Side-chain swaps in a minibinder against a DUF1214 protein

The target was a DUF1214 domain-containing protein from Alphaproteobacteria.

Target sequence: MKTWHRFAACIALGLVGGAAFAVHQVRGDYADKQVHNGQWSANTDQGTASASALTRAKVALNGLLALPAKEAMYFITRTDSEGRPLEGRCTYTVTGGELDARWWSVTLYKGEGWLVKNAANRWSVAGNAPARDAQGNWSFTVSPNPTEGVWLPTGRTPHFDLTLRTYHPRGALLNDPANAKLPTVTREACA

Starting binder sequence: MFEENFKKLGKDYIKYRKEGKNTYELNDKIGQEIKLAQQDPETYSDEDIAKAILEFIEEVKKNQ

Structure prediction before any mutation:
Amino acid sequence: MKTWHRFAACIALGLVGGAAFAVHQVRGDYADKQVHNGQWSANTDQGTASASALTRAKVALNGLLALPAKEAMYFITRTDSEGRPLEGRCTYTVTGGELDARWWSVTLYKGEGWLVKNAANRWSVAGNAPARDAQGNWSFTVSPNPTEGVWLPTGRTPHFDLTLRTYHPRGALLNDPANAKLPTVTREACA
Amino acid sequence: MFEENFKKLGKDYIKYRKEGKNTYELNDKIGQEIKLAQQDPETYSDEDIAKAILEFIEEVKKNQ
């Protein structure tokens, strides 16, 4: 009870003052560590529940859609594979091999989960979209301008992040995500 | 448009569940429609969006 009130107070102060520290702090650190895999971060924690009706509806929906999504895992990167921030004026190639999951997708966001509206009405690349070579490797382009093949528009947003969602992950992807083979994001050019 | 698109996605979700198909692409599209509606607050209030979500959940539960 008192610990719960402390968490609520810390969240409120953090939102108001921007000086909320360390108090996150005392009890939550065992459960909340991110898993890192190169530039990718995996996070199995859900966000803090809000009191708003919309947030509660979204939590309920996620619970419904996430039957079997106890086995969904996602990875987020804000950088290319050399650690440079992802910039919407630049063109990138995302390259990978087979991900051991029943299904996966890559979605582009302009921060805080906001989608970038674009004329193509395309916000993600599903795992079955890019062609595979003889070794099962695939690639697609992330760019401000249309390219040949599968591409994901940046809308020239100043910065963006990529979320790799995996549904029903298996093997290393499930059991050892820090060491699973994840896609490479290579910056090709900037305009 | 959100309400119509979201209801269509709901019907497709229920159909896929009954047919034993995976719903993962639909899950992504459902999340995208909600996010797009939230990004248009002049057209869609949070209450409109929440109502559509709750109706979807109820329809799925009725068809389980």

All structures and outcomes described here were predicted by a model, and none was measured experimentally.

The first design swapped binder Glu25 to Ser, Asp28 to Ala, Ile30 to Leu and Ile57 to Val. With these swaps made, the parent sequence (the best binder so far) was predicted to remain the better binder. Asp28 had hydrogen-bonded to target Ser105 and Tyr167, which an alanine side chain cannot do, and Ile57 had rested against target Ala60, Leu61 and Leu64. Either site might have suffered, but the variant could not be placed reliably.

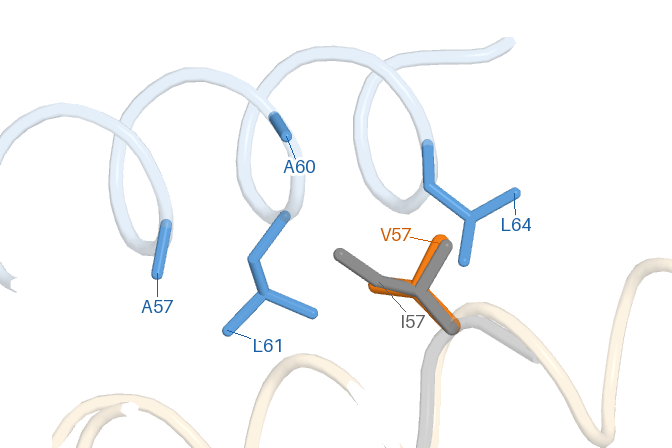
Binder Ile57 to Val, overlaid on the parent pose, with the old side chain gray, the new one orange and target Ala57, Ala60, Leu61 and Leu64 blue. The close-ups each come from a single predicted structure, whose polar contacts are dashed; some don't hold up in repeat predictions, and the text doesn't count them.

The second design combined Tyr13 to Ala, Tyr24 to Met and Gln39 to Ala, and was expected to bind more weakly than the parent sequence. Tyr13 had covered target Leu65, while Tyr24 had lain against target Arg102, Trp103 and Tyr167. The new binding mode was uncertain, but removing both rings plausibly reduced the buried surface.

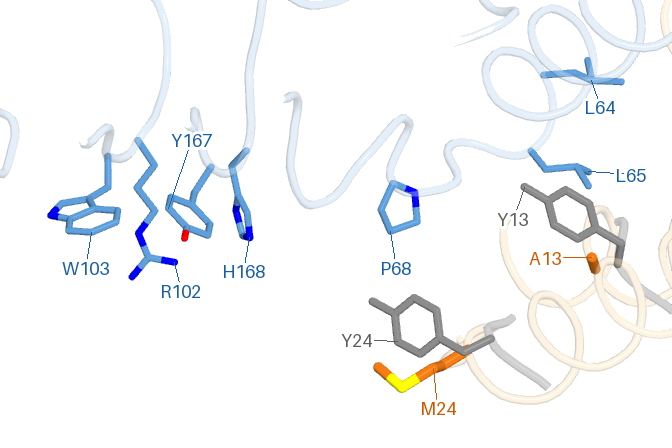
Binder Tyr24 to Met and Tyr13 to Ala, with target Leu65, Arg102, Trp103 and Tyr167.

For Tyr24 to Arg, Gln39 to Arg and Phe56 to Leu, the predicted effect was weaker binding. No dependable structure emerged. Gln39 had hydrogen-bonded to the backbone of target Leu115, and Phe56 had spanned target Leu61, Leu64 and Leu65, a nonpolar patch that a smaller leucine might cover less fully.

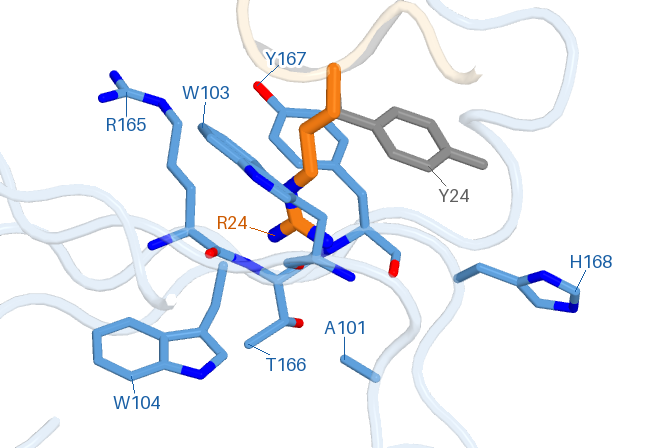
Binder Tyr24 to Arg, overlaid on the parent pose, with target Trp103, Arg165 and Tyr167.

When Arg17 to Phe, Glu25 to Leu, Lys35 to Met and Phe56 to Arg were made together, the parent sequence was modelled as the better binder. Methionine removed a positive charge near target Lys58, but Arg56 introduced one where phenylalanine had met the target's leucines. Burying that charge may have outweighed any relief, although the new contacts were unresolved.

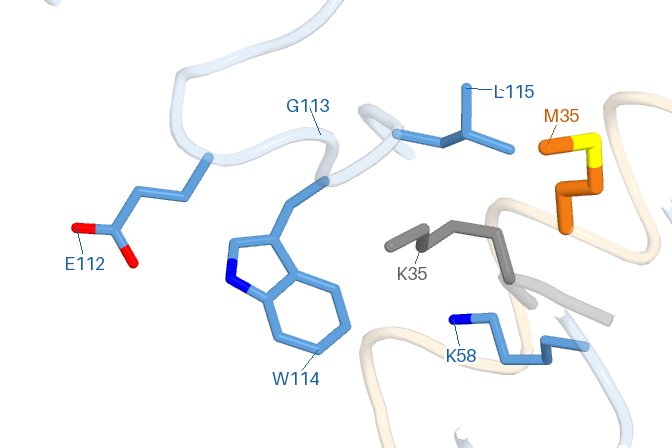
Binder Lys35 to Met, overlaid on the parent pose, with target Lys58, Gly113 and Trp114.

A design with Arg17 to Lys, Gln32 to Asn, Leu36 to Arg and Val60 to Ile was expected to bind less tightly than the parent sequence. Its placement was unclear. The shorter Asn32 might have missed the hydrogen bond to target Ser124, and Arg36 put a positive charge where leucine had touched target Leu115, Trp123 and the positively charged Lys117.

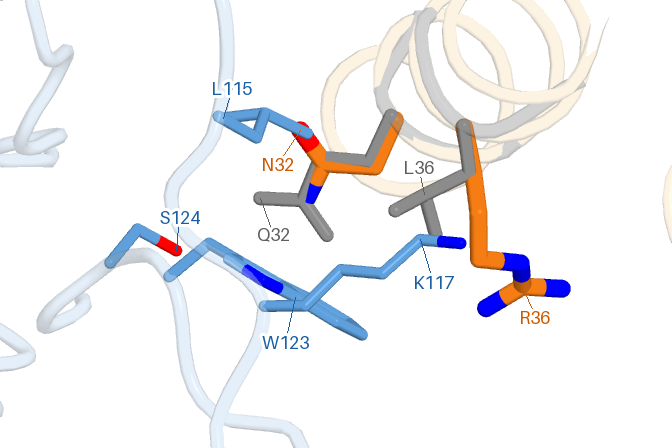
Binder Gln32 to Asn and Leu36 to Arg, overlaid on the parent pose, with target Lys117, Trp123 and Ser124.

For Gly31 to Leu, Leu36 to Phe and Lys61 to Leu, the predicted effect was stronger binding, and this design became the parent sequence. Leu31 reached target Leu65, whereas glycine had made no lasting contact. Phe36 kept target Leu115, Lys117 and Trp123 as partners, and binder Leu61 only grazed the target. Added nonpolar surface probably outweighed the loss of Glu25's contact with target Trp103 and Asp28's hydrogen bond to target Tyr167, though no single swap could be credited.

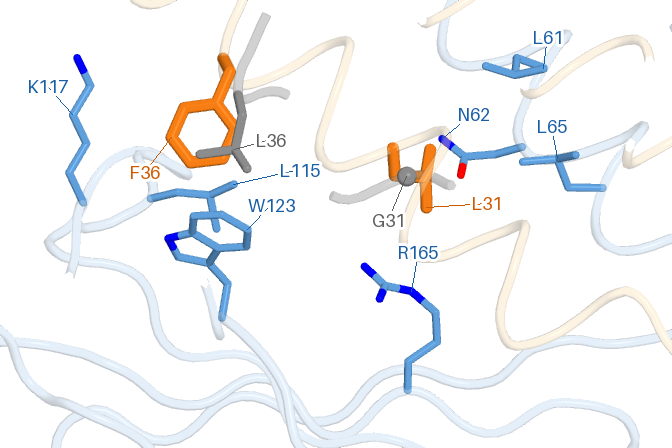
Binder Leu36 to Phe and Gly31 to Leu, with target Leu65, Leu115, Lys117 and Trp123.

Once Asp28 to Glu, Ile30 to Val, Gln38 to Ala and Gln39 to Asp were introduced, the parent sequence was predicted to be much the better binder. In the parent, Asp28 had hydrogen-bonded to target Ser105 and formed a salt bridge with target Arg165. Glutamate preserved the charge but perhaps not the geometry, and Ala38 could not keep glutamine's hydrogen bond to target Lys58. No reliable pose was available to check either idea.

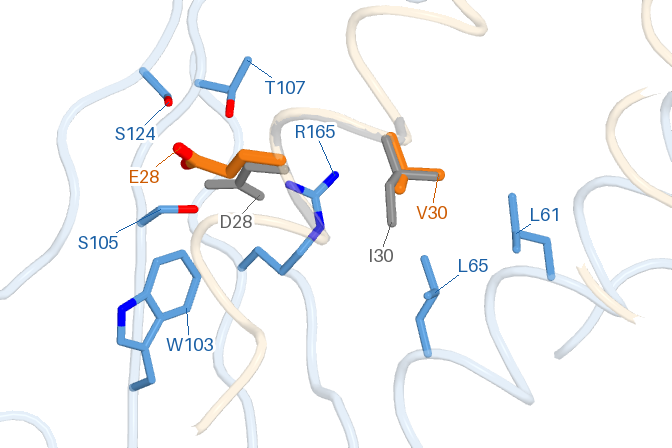
Binder Asp28 to Glu and Ile30 to Val, overlaid on the parent pose, with target Leu65, Ser105 and Arg165.

The design carrying Asp28 to Tyr, Ile30 to Trp and Gln38 to Glu was expected to bind far more weakly than the parent sequence. Large rings replaced a small acid beside target Ser105 and a compact side chain on target Leu65. Crowding was a plausible cause, though the model settled on no clear arrangement.

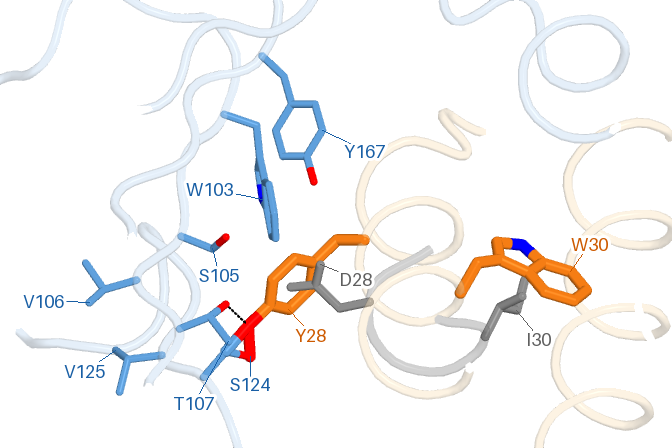
Binder Asp28 to Tyr and Ile30 to Trp, with target Trp103, Ser105, Ser124 and Tyr167.

For Phe36 to Tyr, Ile53 to Ala, Leu54 to Phe and Ile57 to Val, the computed effect was much weaker binding. Binder Ile53 and Ile57 had together covered Ala57, Ala60, Leu61 and Leu64 on a target helix. Shortening both may have left gaps between the helices, but the variant's structure was too uncertain to show this.

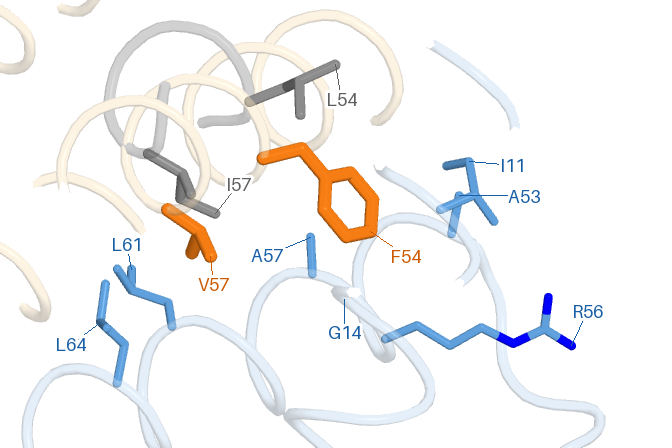
Binder Ile57 to Val and Leu54 to Phe, with target Ala57, Leu61 and Leu64.

With Gln32 to Glu, Lys35 to Gln, Leu54 to Tyr and Phe56 to Gln in place, the next design was predicted to outperform the parent sequence by a wide margin, and replaced it. Lys35 had sat near the like charge of target Lys58, and neutral Gln35 exchanged its hydrogen bond to the target Gly113 backbone for one to target Tyr109. Glu32 kept the bond to target Ser124, and Tyr54 gained one to the backbone of target Ala57. Reduced repulsion and new bonds might together explain the gain, which came even though Gln56 lost contact with the target's leucines.

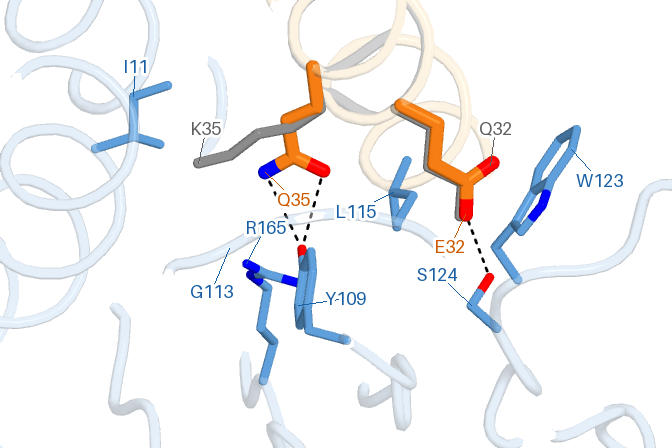
Binder Lys35 to Gln and Gln32 to Glu, the old binder overlaid on the new pose, with target Tyr109, Leu115 and Ser124.

A design with Asp28 to Lys, Ile49 to Val and Ile57 to Val was expected to bind far less tightly than the parent sequence. It could not be positioned with confidence. Lysine reversed the charge of the residue bonded to target Ser105 and may have been repelled by target Arg165, while the valines offered less surface to target Leu54, Ala60 and Leu61.

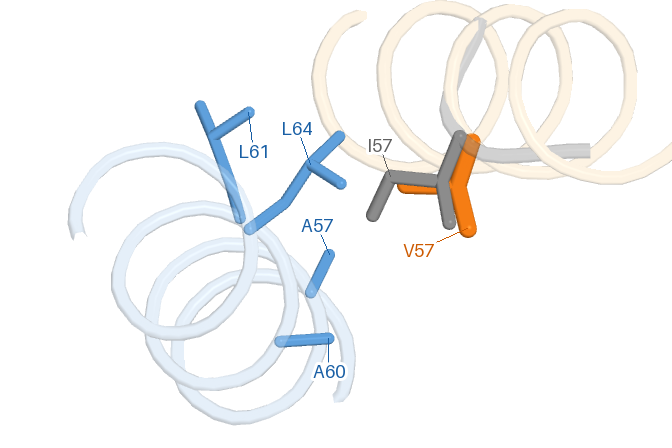
Binder Ile57 to Val, overlaid on the parent pose, with target Ala60, Leu61 and Leu64.

For Asp28 to Ile, Asp46 to Ser and Tyr54 to Ala, the predicted effect was much weaker binding. Ile28 leaned on target Tyr167 but lost the hydrogen bond to target Ser105, Ser46 scarcely reached target Leu54, and Ala54 let go of target Ala57. Binder Tyr24 also lost its backbone hydrogen bond to target Trp103, suggesting that the disturbance spread beyond the swapped positions.

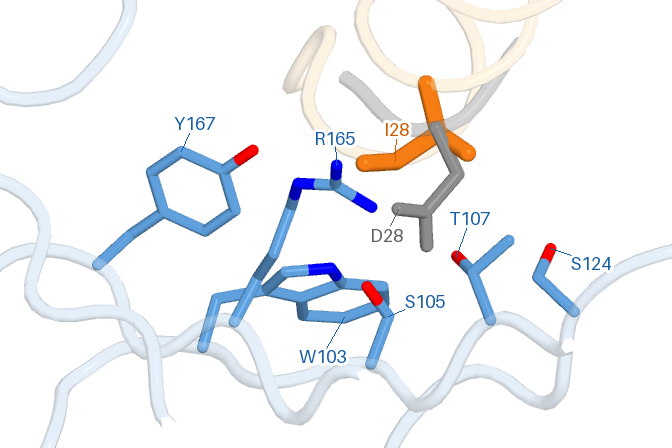
Binder Asp28 to Ile, with target Ser105, Ser124, Arg165 and Tyr167.

When Tyr24 to Leu, Asp46 to Ser, Ile53 to Trp and Tyr54 to Phe were combined, the parent sequence was modelled as by far the better binder. Leu24 retained some of tyrosine's partners but lost target Ala66 and His168. The binder shifted, with Trp53 meeting target Leu64 and Leu65, and Phe54 meeting target Trp4, Phe7 and Ile11. Asp28 gained bonds to target Arg165 and Tyr167, but these apparently did not offset contacts lost at target Leu54 and Lys58.

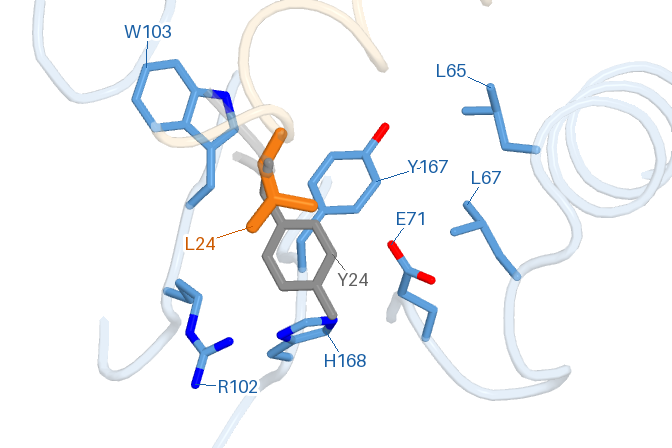
Binder Tyr24 to Leu, with target Arg102, Trp103, Tyr167 and His168.

The design with Tyr24 to Asn, Asp28 to Tyr, Leu31 to Phe and Asp46 to Ile was expected to bind much more weakly than the parent sequence. It removed the ring lying against target Trp103 and added rings where smaller residues had met target Ser105 and Arg165. Without a trustworthy pose, a mismatch in shape remained an inference.

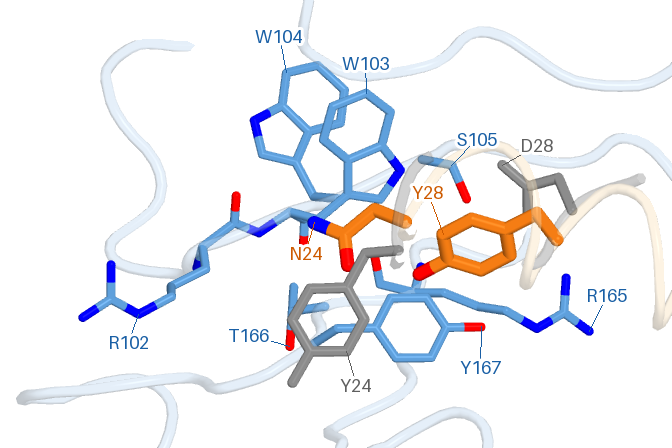
Binder Asp28 to Tyr and Tyr24 to Asn, overlaid on the parent pose, with target Trp103, Ser105 and Tyr167.

For Thr23 to Pro, Ala50 to Glu and Gln56 to Phe, the computed effect was stronger binding, and this design became the parent sequence. The restored Phe56 covered target Leu61 and Leu64, Glu50 touched target Ala53 but no longer target Leu54, and Pro23, like threonine, made no persistent contact. Renewed burial of Leu61 and Leu64 on the target was a reasonable explanation, although that swap was not tested alone.

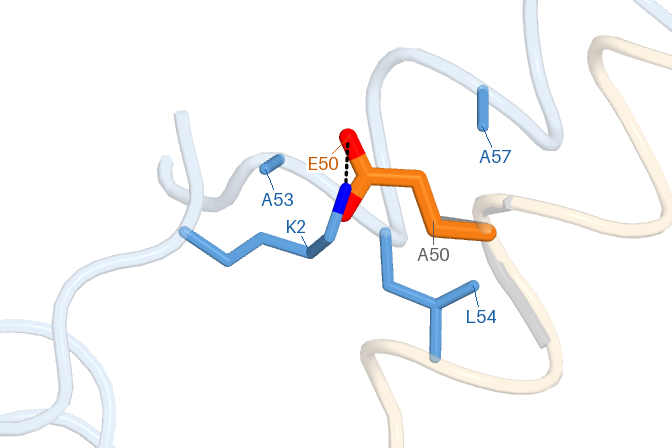
Binder Ala50 to Glu, with target Lys2, Ala53, Leu54 and Ala57.

With Tyr13 to Phe, Asp28 to Ala, Gln35 to Asn and Val60 to Met introduced, the parent sequence was predicted to remain the far better binder. Phe13 lacked tyrosine's hydrogen bond to the target Leu64 backbone, and Ala28 lost those to target Ser105 and Ser124. Asn35 left target Tyr109 for the backbone of target Gly113 and Leu115, while Met60 stayed on target Leu64. The missing polar contacts probably contributed to the decline.

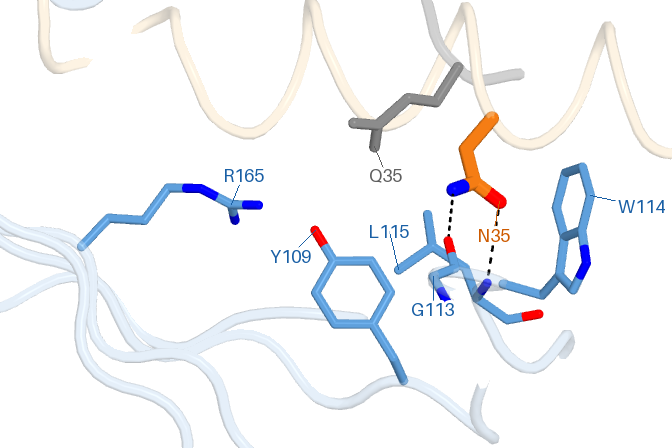
Binder Gln35 to Asn, with target Tyr109, Gly113, Trp114 and Leu115.

The best design overall was the fifteenth, which had a confidently modelled interface and was predicted to bind far better than the start. It carried Thr23 to Pro, Gly31 to Leu, Gln32 to Glu, Lys35 to Gln, Leu36 to Phe, Ala50 to Glu, Leu54 to Tyr and Lys61 to Leu.

Final binder sequence: MFEENFKKLGKDYIKYRKEGKNPYELNDKILEEIQFAQQDPETYSDEDIEKAIYEFIEEVLKNQ

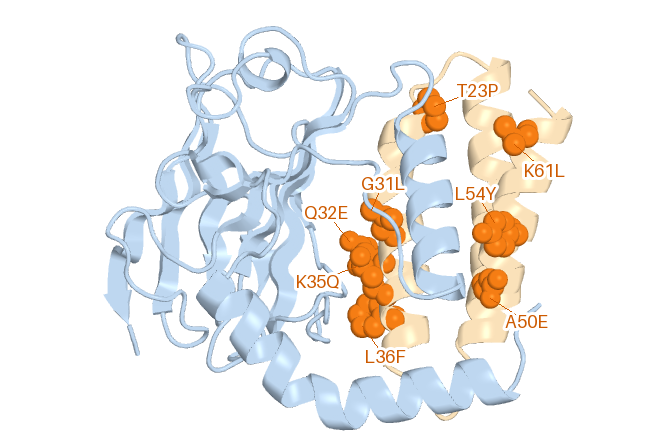
The final complex, with the target pale blue, the binder pale orange and side chains differing from the start as orange spheres.

Because swaps always came in groups, the preferences of single positions were inferred. On the binder's second helix, the predictions favored tyrosine at 24 against target Trp103 and Tyr167, and a short acid at 28 bonded to target Ser105. They also favored nonpolar residues at 30, 31 and 36, a long polar side chain at 32 reaching target Ser124, and neutral glutamines at 35, 38 and 39, bonded respectively to target Tyr109, Lys58 and the Leu115 backbone. The target's leucine-rich helix was best matched by binder Ile49, Ile53, Phe56 and Ile57, flanked by Tyr13 and Tyr54. The predictions disfavored every design that replaced binder Tyr24, Asp28, Ile30, Gln38 or Gln39 or shortened Ile57, and they suggested keeping positive charge away from target Lys58, Lys117 and Arg165.